A loop phenylalanine, directly after two glycines, presents its aromatic ring at this site on Nuclear receptor 2C2-associated protein. An 80-residue helical minibinder faces it.

Target: MIHSLVCPETVSRVSSVLNRNTRQFGKKHLFDQEEETCWNSDQGPSQWVVLQFPQRVCVSQLQIQFQGGFSSRQGHLEGSQRGEALRNIVVFYPKDDNSLQTFPVPPTEVDQLKVTFEDTTDLFGRVVIYHLRVLGRKAV

Starting binder: ETFLSLAKRMLRELEKKKEKSAQQQLFIEDLKQQIEFFENNPDLSEEIQEEIEAIFLHKIKGHLERTKDEPAIRILEKYQ

All structures and outcomes here come from computer prediction, with nothing measured at the bench. Swapped residues belong to the binder, and the partners they touch belong to the target.

## Step 1: position 59

The swap is lysine 59 to tyrosine, in helix 3. The lysine salt-bridges target Asp122, hydrogen-bonds to the Gly69 backbone and rests against Phe70. Predicted binding is sharply reduced. Tyr59 touches Gln67, Gly68 and Phe70, the salt bridge disappears, and the binder shifts, perhaps to accommodate the ring.

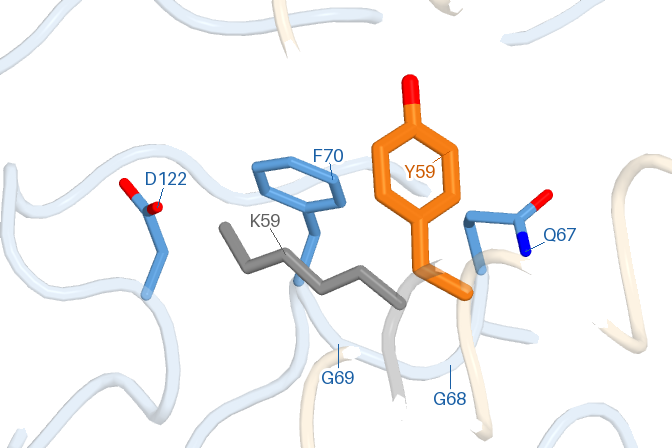
Lysine 59 to tyrosine, old side chain gray and new orange, with target Gln67, Phe70 and Asp122 in blue. In every panel, a dashed line is a polar contact in that particular model; the discussion ignores those that don't recur across predictions.

## Step 2: position 25

Glutamine 25 to phenylalanine changes a helix 2 residue that grazes target Gln24. Predicted binding is essentially unchanged. The ring also only grazes Gln24, probably burying little surface.

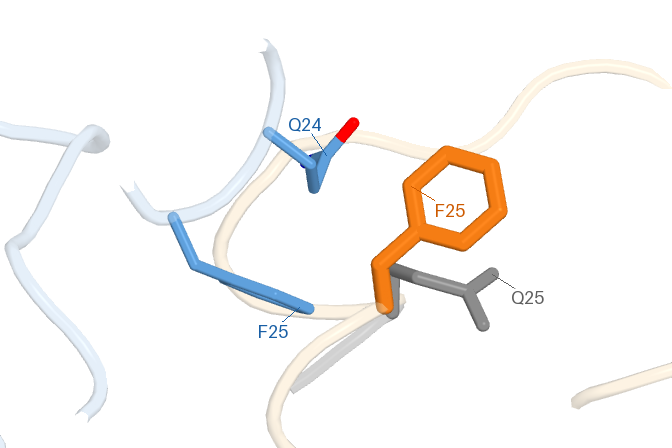
Glutamine 25 to phenylalanine, near target Gln24 and Phe25.

## Step 3: position 59

Lysine 59 to histidine replaces the partner of target Asp122. Predicted affinity decreases greatly. His59 keeps the same neighbours without the salt bridge, and binder His58 and Gly62 lose hydrogen bonds. A short, mostly neutral ring seems a poor substitute here.

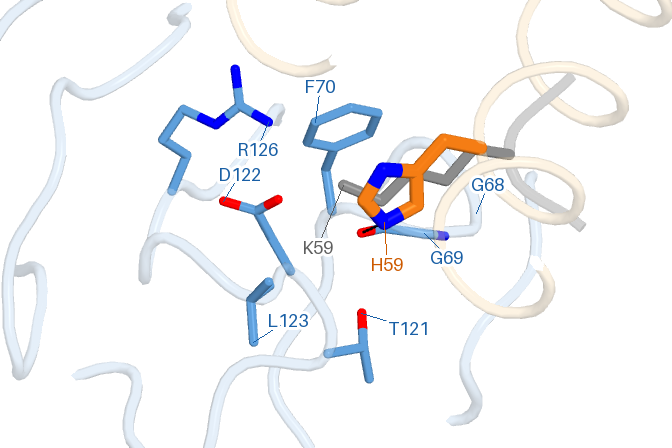
Lysine 59 to histidine, with target Gly69, Phe70 and Asp122.

## Step 4: positions 58, 59, 66

Histidine 58 to tyrosine, lysine 59 to alanine and arginine 66 to tyrosine come together. His58 bonds to target Asp96, Lys59 to Asp122, and Arg66 to Glu35 and Tyr130. Predicted binding is much reduced. Tyr58 keeps a bond to the Asp96 backbone, Ala59 touches only Phe70, and Tyr66 bonds to Gln65. Lost polar contacts may be responsible, though no swap is isolated.

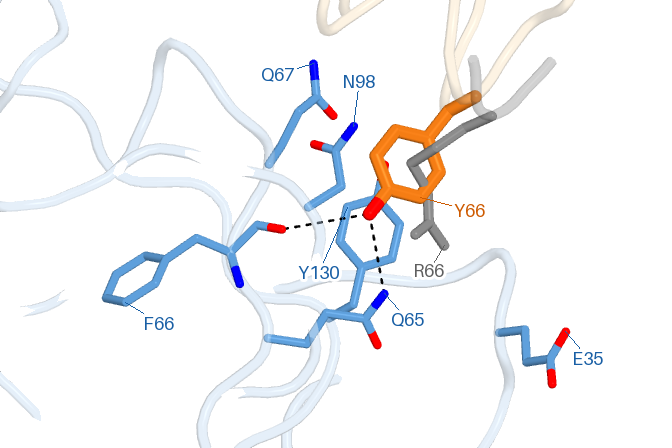
Arginine 66 to tyrosine, with target Gln65, Asn98 and Tyr130.

## Step 5: positions 33, 49, 63

The swaps are glutamine 33 to methionine, glutamine 49 to arginine and histidine 63 to methionine. Gln33 touches target Phe124 and bonds to Arg126, Gln49 has no lasting partner, and His63 meets Gln67. Predicted affinity holds about level. Met33 lies against Gln43, Phe124 and Arg126, Met63 keeps Gln67, and Arg49 stays free. Added packing may offset lost hydrogen bonds.

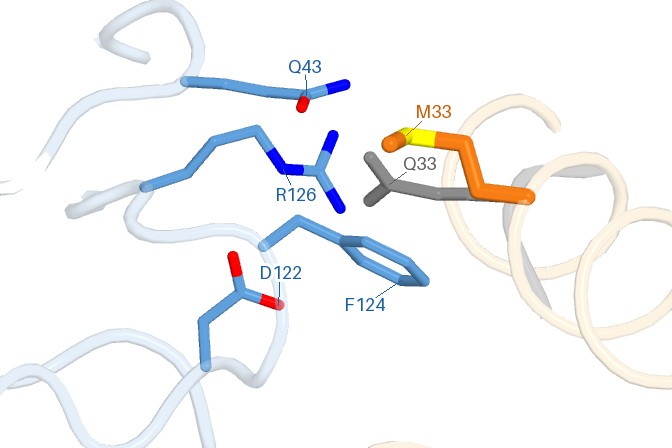
Glutamine 33 to methionine, with target Gln43, Phe124 and Arg126.

## Step 6: position 62

Glycine 62 to asparagine adds a side chain where the helix 3 backbone bonds to target Gln67 and Asn98. Predicted binding is improved, and this design replaces the start as the running best. Asn62 nestles against Gly68 and Asn98 and gives Asn98 a side-chain hydrogen bond, although the Gln67 bond goes. It probably fills space that glycine leaves empty.

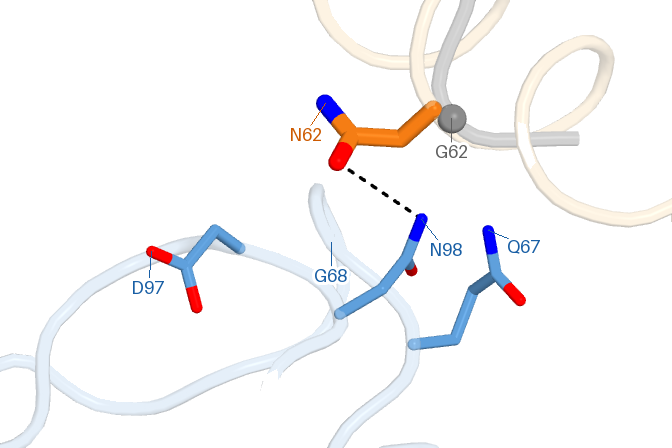
Glycine 62 to asparagine, beside target Gly68 and Asn98.

## Step 7: position 33

Glutamine 33 to phenylalanine replaces the helix 2 amide beside target Phe124 and Arg126. Predicted binding stays much the same. The ring contacts both, plausibly compensating for the lost hydrogen bond.

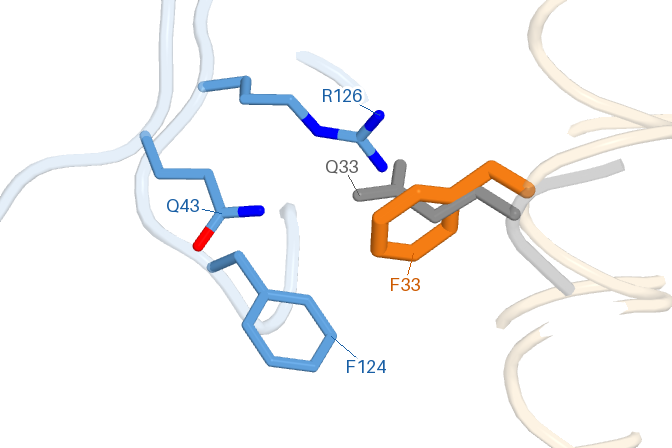
Glutamine 33 to phenylalanine, with target Phe124 and Arg126.

## Step 8: positions 33, 36, 62

This step combines glutamine 33 to methionine, glutamate 36 to alanine and asparagine 62 to histidine. Gln33 meets target Phe124 and Arg126, Glu36 nothing consistently, and Asn62 Gly68 and Asn98. There is no clear change in predicted affinity. Met33 keeps only Phe124, Ala36 remains unengaged, and His62 trades a side-chain hydrogen bond for contact with Asp97, possibly an even exchange.

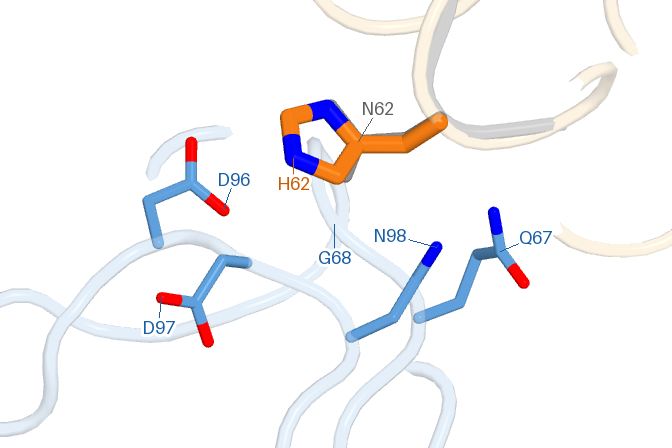
Asparagine 62 to histidine, with target Gly68, Asp97 and Asn98.

## Step 9: positions 30, 37, 59

Aspartate 30 to phenylalanine, phenylalanine 37 to histidine and lysine 59 to asparagine alter partners of target Phe70, Phe124 and Asp122, respectively. Predicted affinity decreases steeply. Phe30 still meets Phe70, but His37 only brushes Phe124 and Asn59 reaches just Gly69. Losing aromatic packing and the salt bridge together is a likely cause.

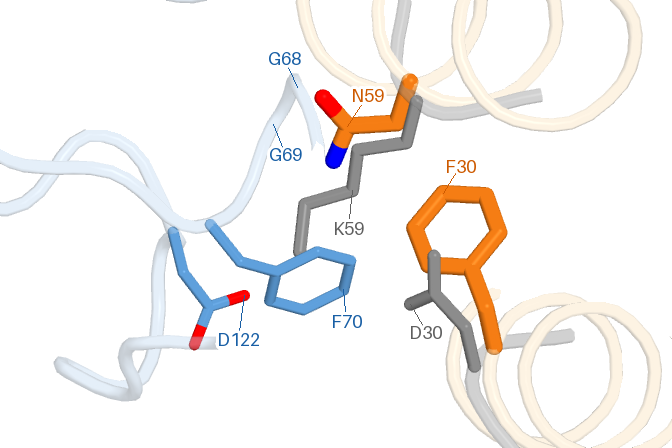
Lysine 59 to asparagine and aspartate 30 to phenylalanine, with target Gly69, Phe70 and Asp122.

## Step 10: position 58

Histidine 58 to tyrosine replaces a residue bonded to both backbone and side chain of target Asp96. Predicted binding is about unchanged. Tyr58 keeps only the backbone bond, suggesting the other is dispensable.

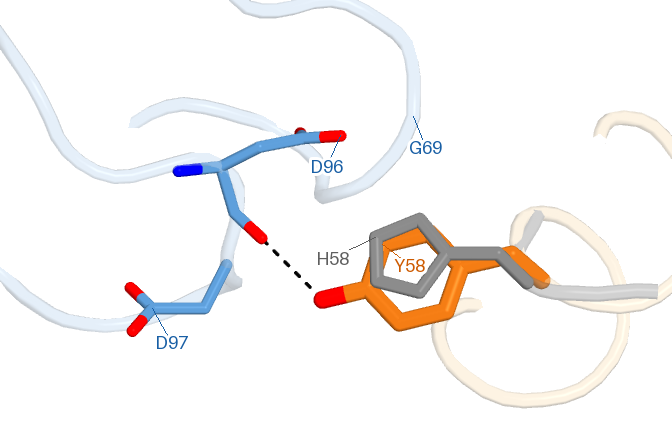
Histidine 58 to tyrosine, near target Gly69 and Asp96.

## Step 11: position 25

The swap is glutamine 25 to threonine. In the running best, Gln25 hydrogen-bonds to target Gln24. Predicted affinity is similar. Thr25 has no lasting contact, so that bond probably contributes little.

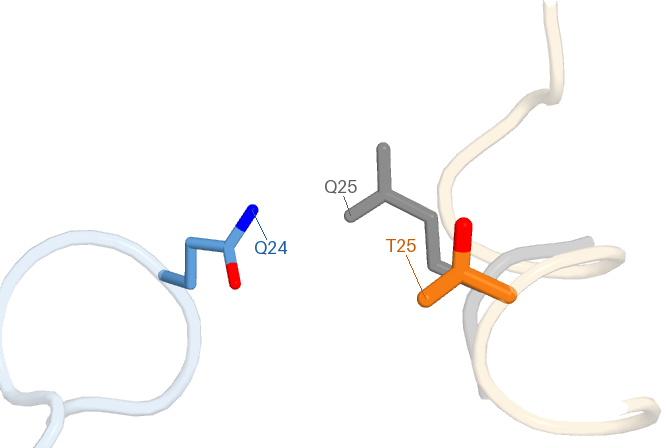
Glutamine 25 to threonine, near target Gln24.

## Step 12: position 25

Glutamine 25 to serine shortens the same partner of target Gln24. Predicted binding is effectively unchanged. Ser25 also loses contact, and water may satisfy Gln24 equally well.

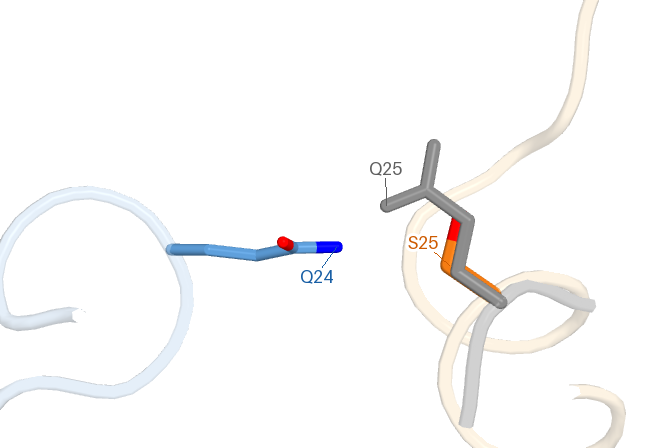
Glutamine 25 to serine, near target Gln24.

## Step 13: positions 58, 59, 62

Histidine 58 to arginine, lysine 59 to histidine and asparagine 62 to glutamine change partners of target Asp96, Asp122 and Asn98, respectively. Predicted binding is reduced. Arg58 gains a salt bridge to Asp96 and Gln62 still bonds to Asn98, but His59 lacks the Asp122 bridge. Step 3 makes His59 the leading suspect.

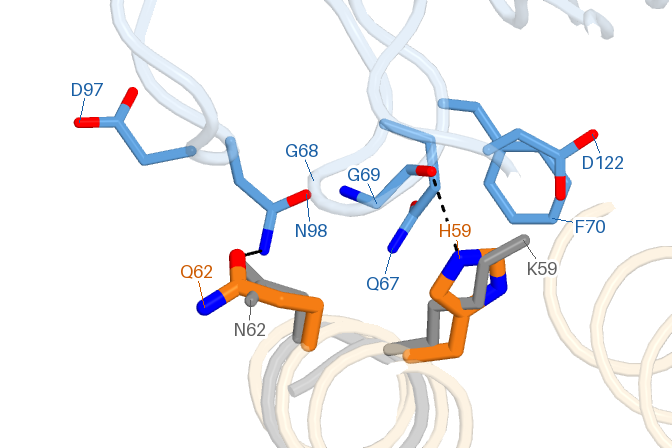
Asparagine 62 to glutamine and lysine 59 to histidine, with target Asn98 and Asp122.

## Step 14: positions 59, 62, 63

Lysine 59 to alanine, asparagine 62 to histidine and histidine 63 to isoleucine replace residues touching target Asp122, Asn98 and Gln67, respectively. Predicted affinity stays roughly level. The salt bridge is gone, but Ala59 and Ile63 both contact Phe70, and His62 reaches Asp97. Hydrophobic packing around Phe70 may compensate.

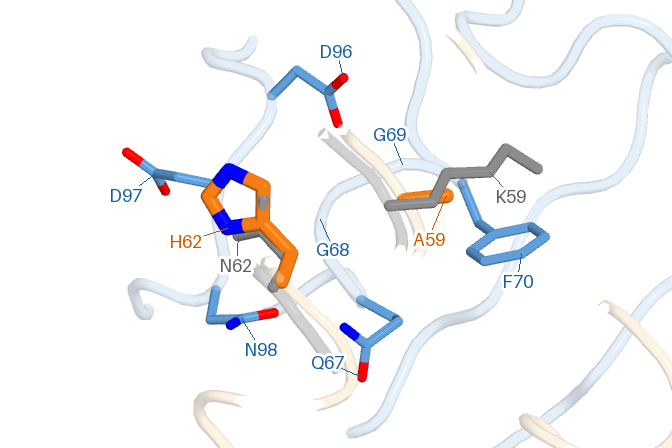
Asparagine 62 to histidine and lysine 59 to alanine, with target Phe70, Asp97 and Asn98.

## Step 15: positions 58, 62, 66

The swaps are histidine 58 to tyrosine, asparagine 62 to methionine and arginine 66 to lysine. His58 bonds to target Asp96, Asn62 to Asn98, and Arg66 to Glu35 and Tyr130. Predicted affinity increases, and all three enter the running best.

Tyr58 leans on Gly69 while holding the Asp96 backbone, Met62 covers Gly68 and Asn98, and Lys66 lies along Asn98 and Tyr130. With fewer side-chain hydrogen bonds at these positions, a closer fit over the exposed glycine backbone may explain the gain. Tyr58 alone makes no clear difference in step 10, and no single swap can take the credit.

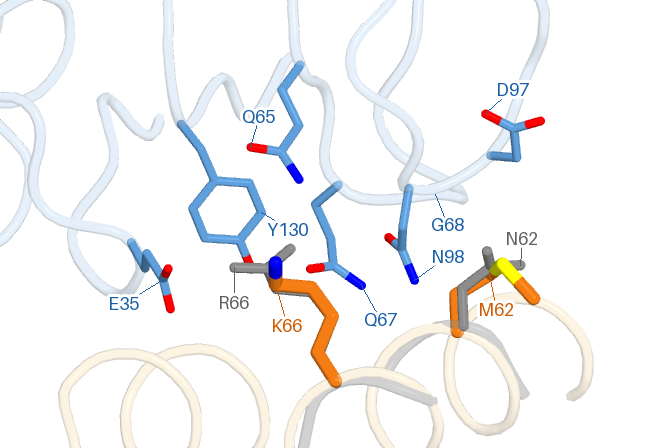
Asparagine 62 to methionine and arginine 66 to lysine, with target Gly68, Asn98 and Tyr130.

## Step 16: positions 33, 62, 63

Glutamine 33 to tryptophan, methionine 62 to tyrosine and histidine 63 to tyrosine change partners of target Arg126, Gly68 and Gln67, respectively. Predicted affinity decreases. Trp33 spreads over Leu18, Gln43, Phe124 and Arg126, and Tyr62 adds Asp97, but Tyr63 nearly leaves Gln67 and binder Leu26 loses target Cys38. Three large rings together may hinder close seating.

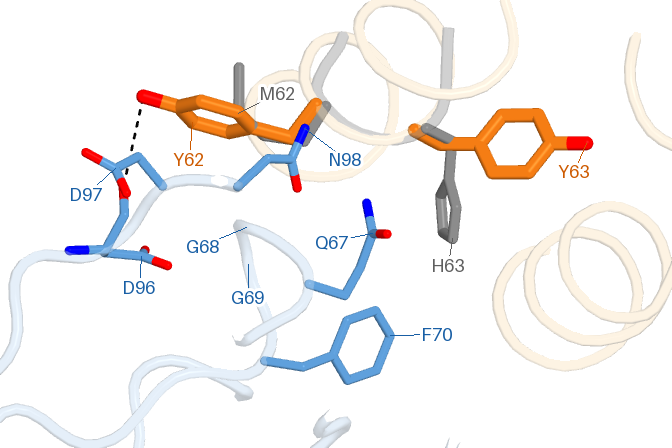
Methionine 62 to tyrosine and histidine 63 to tyrosine, with target Gln67, Gly68 and Asp97.

## Step 17: position 23

Glutamine 23 to asparagine shortens a helix 2 residue that bonds to the target's Glu35 backbone and touches Glu36. Predicted binding is practically unchanged. Asn23 stays against Glu36 and bonds to it through its own backbone, apparently an equivalent arrangement.

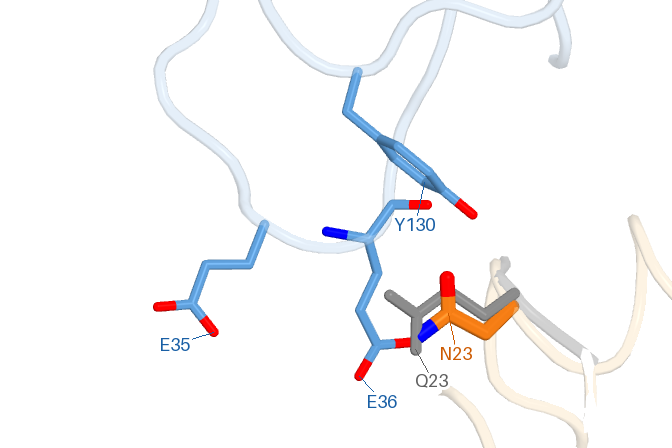
Glutamine 23 to asparagine, beside target Glu35 and Glu36.

## Step 18: positions 25, 33, 62

Glutamine 25 to histidine, glutamine 33 to phenylalanine and methionine 62 to asparagine replace partners of target Gln24, Arg126 and Gly68, respectively. Predicted affinity remains comparable. His25 touches Gln24, Phe33 meets Gln43, Phe124 and Arg126, and Asn62 restores the side-chain bond to Asn98. Packing and hydrogen bonding again seem to balance.

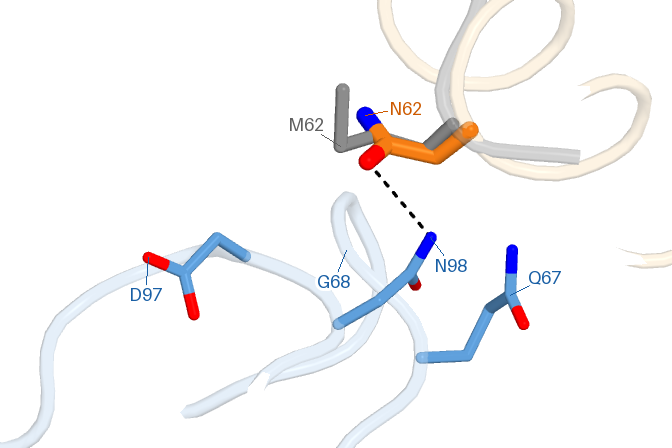
Methionine 62 to asparagine, with target Gly68 and Asn98.

## The resulting design

The overall best comes from step 15, with predicted binding greatly improved over the start. It differs by Tyr58, Met62 and Lys66.

Final binder: ETFLSLAKRMLRELEKKKEKSAQQQLFIEDLKQQIEFFENNPDLSEEIQEEIEAIFLYKIKMHLEKTKDEPAIRILEKYQ

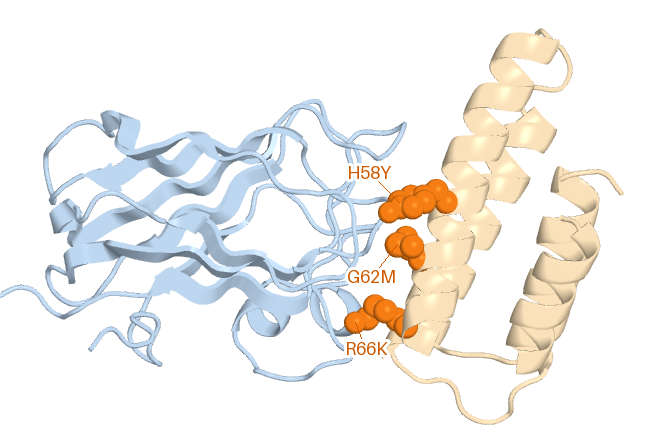
The final complex, target pale blue and binder pale orange, with side chains that differ from the start as orange spheres.

On binder helix 3, the predictions favor a medium-sized residue at 62, such as asparagine or methionine, against target Gly68 and Asn98. They favor lysine at 59, whose long chain crosses Phe70 and pairs its charge with Asp122. Binder Tyr58 and Lys66 are favored in combination with Met62.

On helix 2, binder Leu26 sits against target Cys38, Asn40, Gln67 and Val128, and binder Phe37 against target Phe124. Keeping both hydrophobic seems sensible, though neither is tested alone. Positions 23, 25 and 33 accept swaps without predicted gain.

The predictions disfavor tyrosine or histidine at 59, and large rings at 33, 62 and 63 together. Giving up Lys59 is tolerated only in the design pairing Ala59 with His62 and Ile63, where the isoleucine adds packing on target Phe70.